# Nanobody variants against the dioxygenase LigB

The target is LigB, an aromatic ring-opening dioxygenase from Mycobacteriales. Its site is formed mainly by helices and loops, rich in prolines, leucines and glycines. All structures and outcomes here are computed rather than measured, and real binding may differ.

Target sequence: MLTAAAFVPSPPLLVPELTGLAVSETDDLRGAVLEVGRSLSGAAEWVVVGAETAEQTVPSTARGTFLGFGVDVTVQLGPEAAGEPDPALALTALVAGWIRDRTAPGTHVTTHVVAADADAAHCADLGRDLRAELDRDDLPRALLVVADGATTLTAKAPGAYDPRSEEVEAALAAALGAGDTEVLTALDPDLCSDIKLTGRAAWHVLAATLGARPRSASVTYSAAPYGVGYHVGIWTP

Starting nanobody: QVQLQESGGGLVQAGGSLRLSCAASGSIADMIIATWYRQAPGKQREWVATMRGDGKTMYASSVEGRFTLSRDNAKNTVYLQMNSLKPEDTAVYYCNLFLMDYGYWGQGTQVTVSS

This is the structural model for those sequences.
Amino acid sequence: MLTAAAFVPSPPLLVPELTGLAVSETDDLRGAVLEVGRSLSGAAEWVVVGAETAEQTVPSTARGTFLGFGVDVTVQLGPEAAGEPDPALALTALVAGWIRDRTAPGTHVTTHVVAADADAAHCADLGRDLRAELDRDDLPRALLVVADGATTLTAKAPGAYDPRSEEVEAALAAALGAGDTEVLTALDPDLCSDIKLTGRAAWHVLAATLGARPRSASVTYSAAPYGVGYHVGIWTP
Amino acid sequence: QVQLQESGGGLVQAGGSLRLSCAASGSIADMIIATWYRQAPGKQREWVATMRGDGKTMYASSVEGRFTLSRDNAKNTVYLQMNSLKPEDTAVYYCNLFLMDYGYWGQGTQVTVSS
Repeated sequence: MLTAAAFVPSPPLLVPELTGLAVSETDDLRGAVLEVGRSLSGAAEWVVVGAETAEQTVPSTARGTFLGFGVDVTVQLGPEAAGEPDPALALTALVAGWIRDRTAPGTHVTTHVVAADADAAHCADLGRDLRAELDRDDLPRALLVVADGATTLTAKAPGAYDPRSEEVEAALAAALGAGDTEVLTALDPDLCSDIKLTGRAAWHVLAATLGARPRSASVTYSAAPYGVGYHVGIWTP
Repeated sequence: QVQLQESGGGLVQAGGSLRLSCAASGSIADMIIATWYRQAPGKQREWVATMRGDGKTMYASSVEGRFTLSRDNAKNTVYLQMNSLKPEDTAVYYCNLFLMDYGYWGQGTQVTVSS
């Protein structure tokens, strides 16, 4: 049964070993992300969704390492995870495993990476399938979305500046704070592609998995310190 | 909008050398990491080597001592020097650059090492 839905951004700078001890901007973001993990720690399973280049599923038996990001920080996706840590594990799964290991080490993490260019119909189908998976019995389960906002919010942003991104990002942030699944569903795939809102497919899946507005919504971090929209929060179905 | 172009792949005999280039359409001065991955047909993607923005490098055990990462900020390019190549190094090589917490991928370049 789905008991909570949460969202966190994907930056590998969440891992303090990567950024060193002096990066104050990541301290607040990291604290908010770890608090999400603590809030989800009562769930027996986390079903994780992110948007990346290629669709894949990562099982709770996987292990990973941030070695591909320059630090040998290992993660486990479940208590029975085994084998050599994979430095090529999907970033969505690495972030989820990093949170799990620090907040809920008894939890199983199953990761669904949706293709970033997936159309709205595919995202809707996946969301319905994930909701059926989450609700298959009375065991408490959480949905965790690992997704960013637009990457074009400032001149120094990775995607450079696109002035259209400001209004879209403001609408995204407001929708996340209000639990407005209709605004998430209405995110336009072509415009989001143009402004490099790379998490768009994952936001569509979040809305489709909930189906209706959550009973409550809380956002504890919403900012763009590097010109990329980062949002951290929890929805209660 | 940063675009990446890999080059320098090709066919080489075992024991030979190649230098792969990953050229960015914009500045790499703020690069957090540069990473090379490779994928042979029917196999999972494999990590090869990572360079941090501070210049520290790390290598997979299968390539350590044979492969060397370098960068040229003036040309916005990261290089992978591959020496003493073996047939098992045959793969498509992909460059991944993280700039300001966002990762860019190239389309890949084929390396084929004949025995």

Numbering is sequential along each chain and follows no antibody scheme. Each round edits the parent sequence, the best nanobody so far, and is compared with it.

## Contacts across the three binding loops

Round 1 combines T50Y, M100V and Y104E, and predicted binding is greatly reduced. In the parent, Thr50 and Tyr104 hydrogen-bond to the backbones of target Leu67 and Pro158, respectively, while Met100 rests against target Tyr226. The variant cannot be placed reliably, so crowding at position 50 and loss of the ring at 104 are only possible causes.

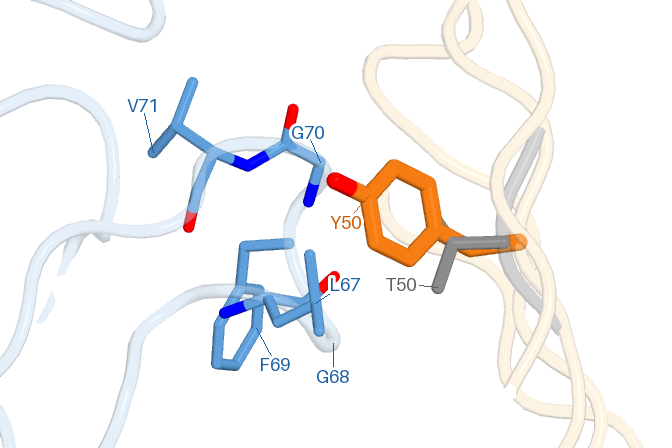
T50Y overlaid on the parent pose near target Leu67 to Val71, with the old side chain gray, the new one orange and target residues blue. Each close-up shows one of several predicted models, with close polar atoms joined by dashes; the text follows the consensus of the predictions, so the two can differ.

In round 2, T35E with Y102F is predicted to be severely damaging. The parent's Thr35 hydrogen-bonds to the backbone of target Gly68, and its Tyr102 lies against target Thr151 and Pro158. No dependable pose emerges, but a long, charged glutamate plausibly fits poorly so close to the target backbone.

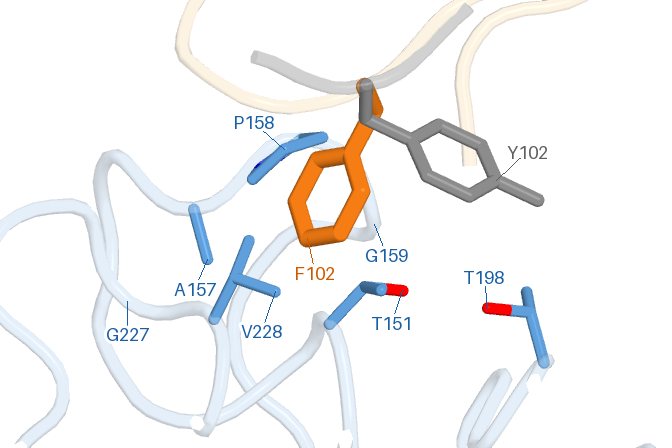
Y102F overlaid on the parent pose near target Thr151 and Pro158.

Round 3 pairs F98L with Y102F, sharply reducing predicted binding. Leucine removes the ring with which binder Phe98 touches target Pro12 and Phe69, although the variant's own contacts are uncertain. The starting sequence remains the parent.

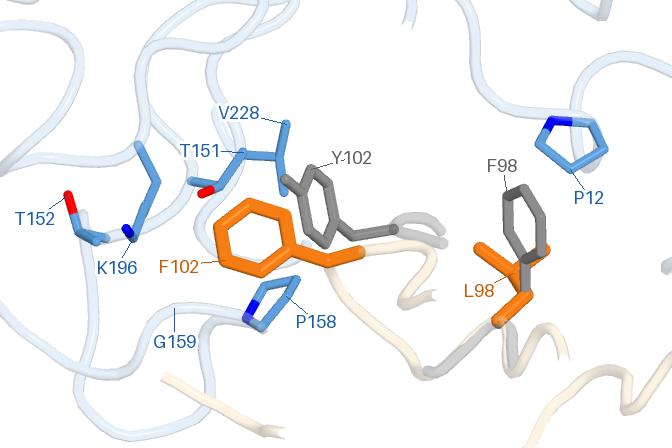
F98L and Y102F overlaid on the parent pose near target Pro12, Thr151 and Pro158.

## CDR1, CDR2 and the surface around target Phe69

Round 4 introduces I33V and L99K, and predicted binding is improved. Binder Val33 keeps isoleucine's contact with target Phe69 using one carbon fewer, while position 99 has no persistent target contact before or after. A smaller residue may fit better at 33, but the edits are not separated. Both are carried forward.

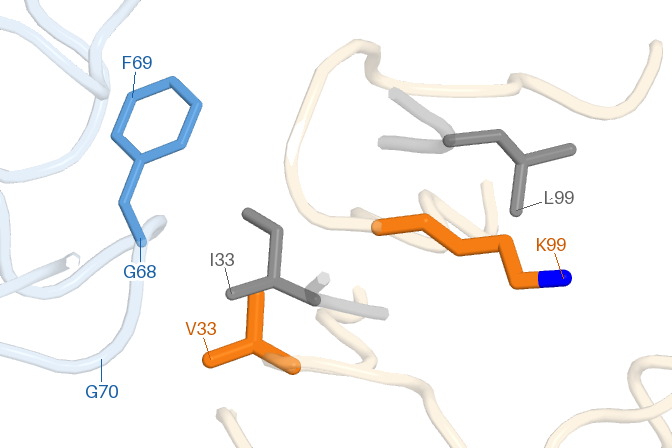
I33V and L99K with target Gly68, Phe69 and Gly70.

In round 5, V33F, T50N and M58R are predicted to be highly damaging. In the parent, these positions cover target Leu67, Phe69 and Gly70. The variant has no reliable pose; larger side chains may prevent a close approach to this stretch.

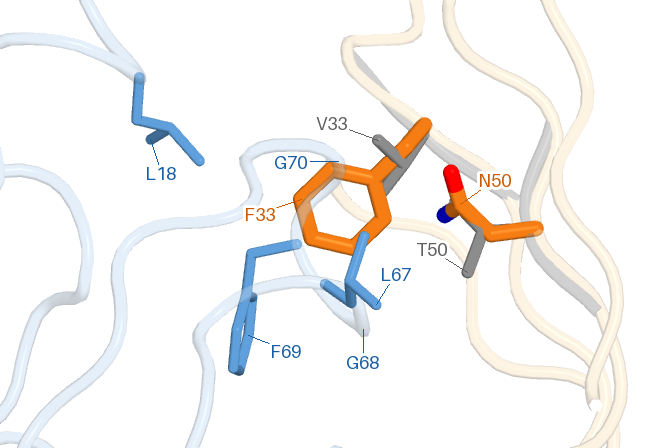
V33F and T50N overlaid on the parent pose near target Leu67 to Gly70.

With T35M and T50N in round 6, predicted binding is greatly reduced. Both binder threonines hydrogen-bond to the target backbone, at Gly68 and Leu67. Methionine has no hydroxyl and asparagine positions its polar group differently, so these bonds may be lost, though the pose is too uncertain to tell.

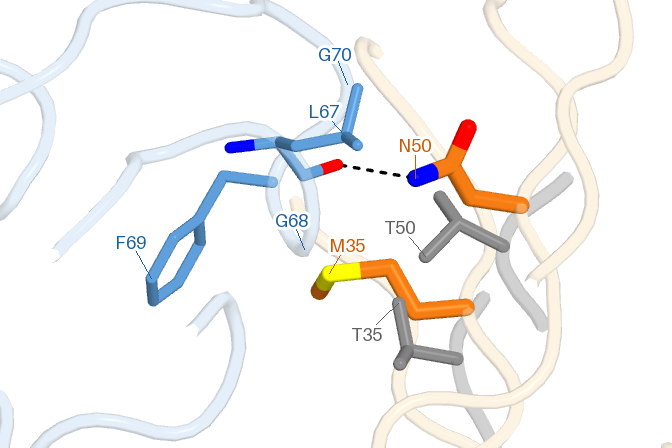
T35M and T50N with target Leu67 to Gly70.

Round 7 makes the single edit I32P, which is predicted to be advantageous. Binder position 32 loses its contact with target Leu18, and binder Met58 leaves target Gly70, but binder Met100 gains a backbone-to-backbone hydrogen bond with target Leu13. Proline restricts the backbone, so the benefit may come indirectly through loop shape. Pro32 joins the parent sequence.

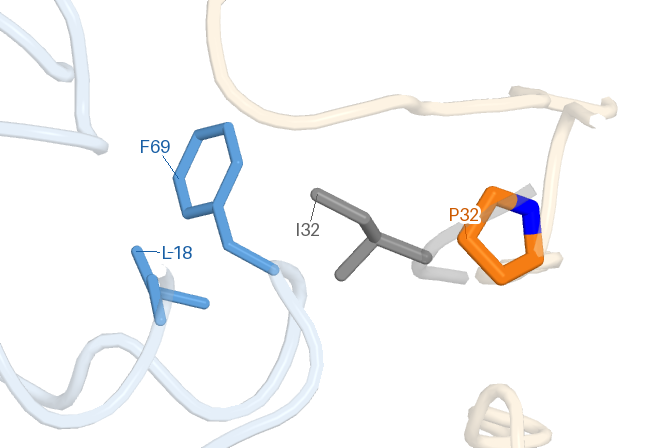
I32P with target Leu18 and Phe69.

## CDR3 and the patch at target Pro12 and Phe69

Round 8 applies F98L and Y102F to this parent, and the pair is predicted to be strongly damaging. Binder Leu98 retains target Phe69 but loses Pro12, and binder Met100 loses both its packing and its hydrogen bond with target Leu13. Binder Phe102 keeps target Pro158 and adds Thr151 and Thr198, which evidently does not compensate.

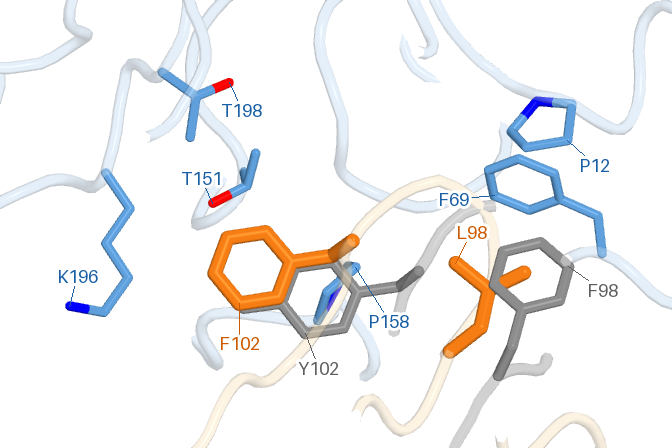
F98L and Y102F with target Pro12, Phe69, Thr151 and Pro158.

Round 9 tests F98L alone, and predicted binding is again greatly reduced. The same contacts with target Pro12 and Leu13 disappear, so this edit is sufficient for the loss. The broad phenyl ring appears to bridge target Pro12 and Phe69 in a way that the shorter leucine cannot, perhaps also steadying the rest of CDR3.

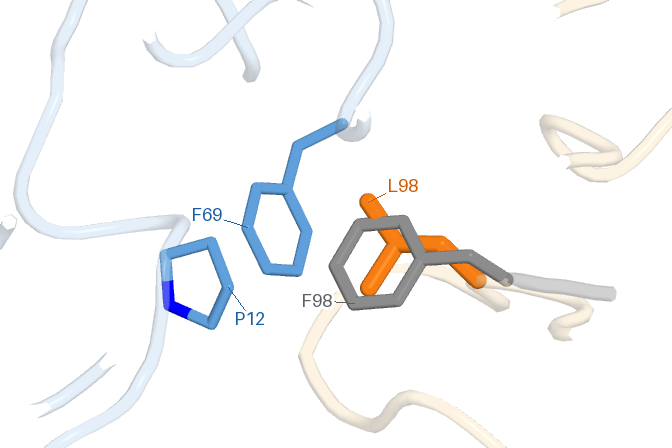
F98L with target Pro12 and Phe69.

In round 10, G53N, F98L and M100I are predicted to be damaging, though less so than F98L alone. Binder Leu98 again misses target Pro12, and binder Ile100 keeps target Tyr226 but gives up methionine's contacts with target Leu13 and Thr19. Binder position 53 makes no stable contact either way. New contacts from binder Met58 to target Gly70 and binder Asp101 to target Pro11 may soften the loss.

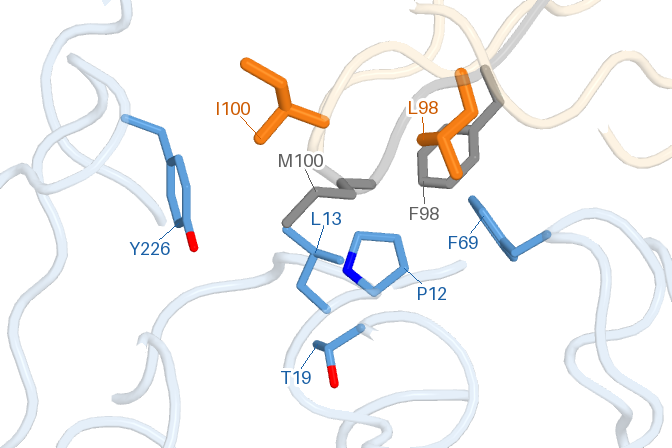
F98L and M100I with target Pro12, Leu13, Phe69 and Tyr226.

Round 11 brings V33T, F98S and Y102R, and predicted binding is heavily reduced. The parent residues meet a largely nonpolar surface at target Pro12, Phe69, Gly70 and Pro158. Polar or charged replacements probably suit it poorly, but no trustworthy pose is available to confirm this.

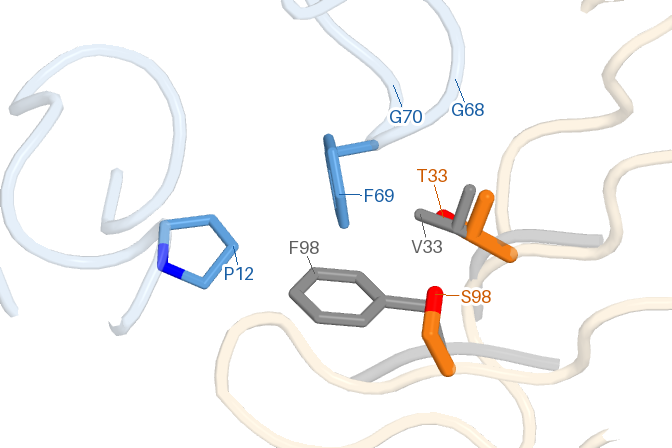
V33T and F98S overlaid on the parent pose near target Pro12 and Phe69.

In round 12, P32I, V33A and G103P are predicted to be highly advantageous. Where binder Gly103 had no lasting contact, proline sits against target Pro12 and Phe69. Binder Ala33 keeps target Phe69 but not Gly70, and the restored Ile32 only grazes target Leu18 and Phe69. Elsewhere, binder Gln1 reaches target Pro158 and Ala160, and binder Thr35 settles against target Gly68.

Proline may add nonpolar surface while stiffening CDR3, and alanine may allow a closer approach, but no edit can be credited alone. The gain comes despite target Leu13 losing its hydrogen bond to binder Met100 and its contact with binder Asp101, so neither seems essential. All three edits are carried forward.

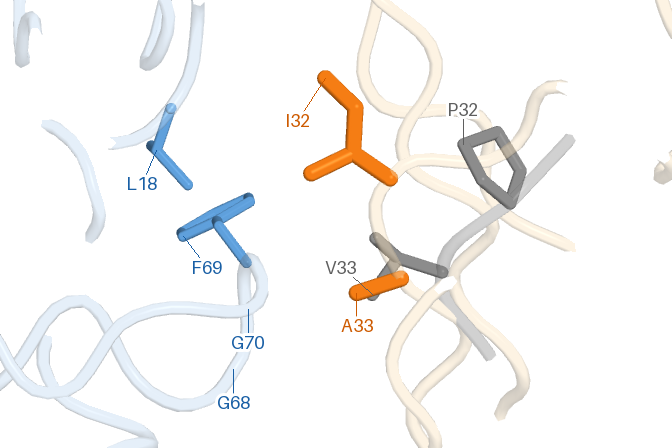
P32I and V33A with target Leu18, Phe69 and Gly70.

## The Pro158 loop and neighboring target surfaces

Round 13 makes the edit Y102N, and predicted binding is sharply reduced. Binder Tyr102 spans target Thr151, Pro158 and Val228, whereas asparagine merely brushes target Thr198. Binder Met100 also loses target Leu13 and Thr19. As a lone edit, this suggests that the large ring both covers its own patch and supports nearby contacts.

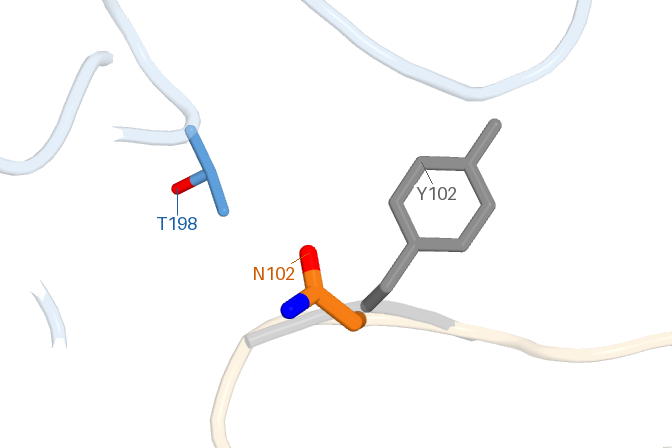
Y102N near target Thr198, with the parent overlaid on the variant's pose.

In round 14, A33Y with T35H is predicted to be severely damaging. Rings replace the small side chains that lie against target Phe69 and Gly68, and the threonine hydroxyl is removed. The variant cannot be positioned with confidence, but crowding would agree with the earlier enlargements here.

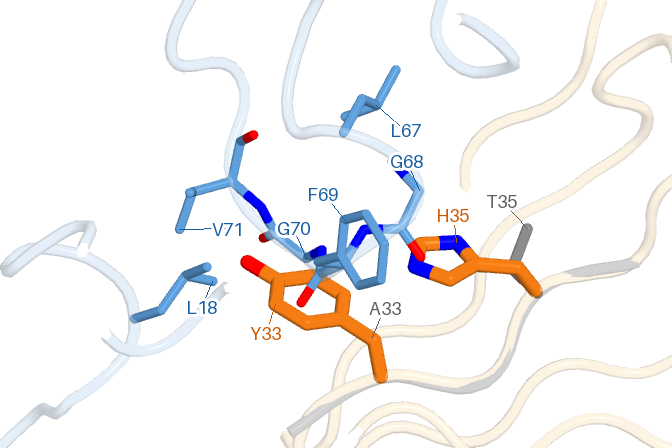
A33Y and T35H overlaid on the parent pose near target Gly68 and Phe69.

Round 15 combines M100L, D101W and Y102M, greatly reducing predicted binding. Binder Leu100 shifts to target Pro158, while binder Trp101 covers target Leu13, Leu18, Thr19 and Tyr226, of which aspartate touched only the last. Binder Met102 keeps only target Pro158, and binder Pro103 loses target Pro12. The tryptophan's wider coverage apparently cannot offset the rearrangement around it.

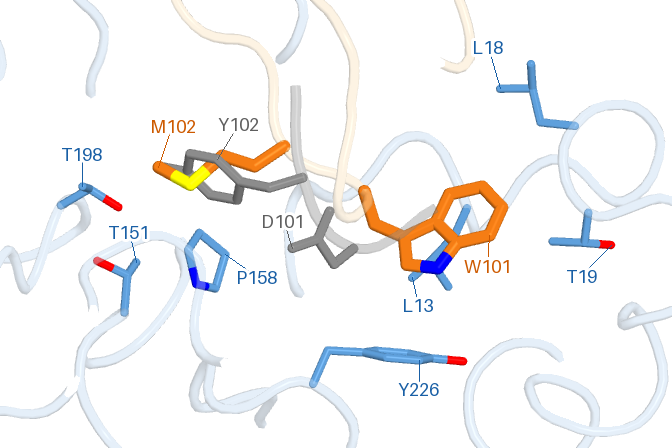
D101W and Y102M with target Leu13, Leu18, Pro158 and Tyr226.

In round 16, F98L, M100E and Y102V are predicted to be strongly damaging. Binder Leu98 loses target Pro12, binder Glu100 holds none of methionine's contacts, and binder Val102 reaches only target Pro158. Removing two rings and adding a charge probably leaves this mostly nonpolar surface poorly covered.

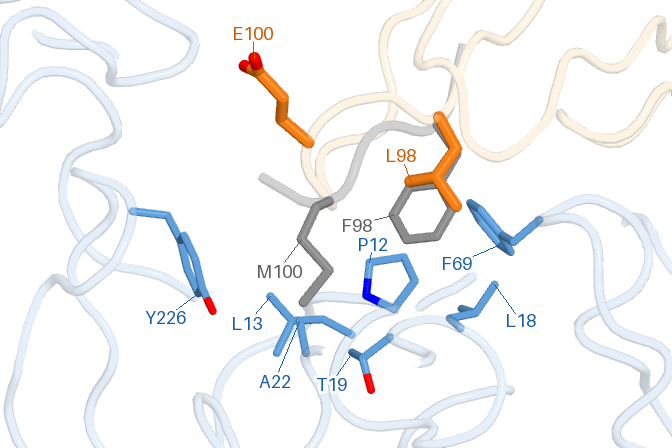
F98L and M100E with target Pro12, Leu13, Phe69 and Tyr226.

Round 17 pairs F98Y with P103L, and predicted binding is reduced. Binder Tyr98 keeps target Pro12 and Phe69, and trades packing against target Leu18 for hydrogen bonds to the target backbone at Leu13 and Leu18. Binder Leu103 retains target Phe69 but loses Pro12. The cost could lie in losing proline's shape, in burying a hydroxyl, or both.

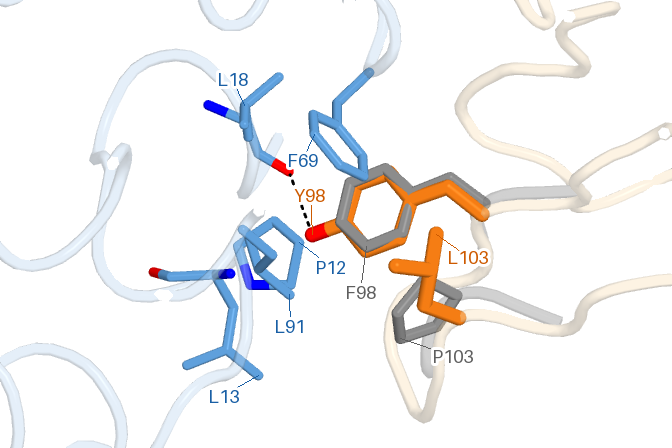
F98Y and P103L with target Pro12, Leu13, Leu18 and Phe69.

## The interface as a whole

The best design is that of round 12, which differs from the start by I33A, L99K and G103P. Its predicted binding is greatly improved, and its interface is modelled with confidence.

Final nanobody: QVQLQESGGGLVQAGGSLRLSCAASGSIADMIAATWYRQAPGKQREWVATMRGDGKTMYASSVEGRFTLSRDNAKNTVYLQMNSLKPEDTAVYYCNLFKMDYPYWGQGTQVTVSS

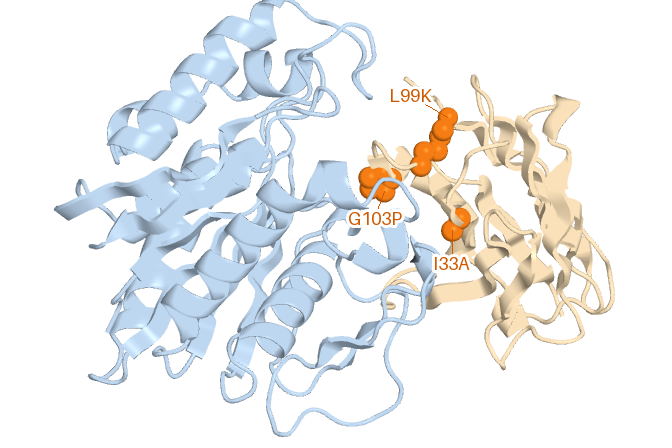
The final complex, with the target pale blue, the nanobody pale orange and side chains that differ from the start as orange spheres.

The predictions favor a CDR3 that presents broad, mostly nonpolar side chains. The clearest evidence is for aromatic rings at binder Phe98, bridging target Pro12 and Phe69, and binder Tyr102, across target Thr151, Pro158 and Val228. Combined edits also support a proline at binder position 103 and a flexible methionine at 100, reaching target Leu13, Thr19 and Tyr226.

Against target Gly68 and Phe69, the predictions favor small binder residues: alanine at 33 and a hydrogen-bonding threonine at 35. Framework residues Tyr37, Arg45 and Trp47 add contacts around target Leu67, Pro87 and Ala88, but are never varied. The changes to avoid, on this computed evidence, are bulk at binder positions 33, 35 and 50, tested only in combinations, and loss of the ring at 98 or 102.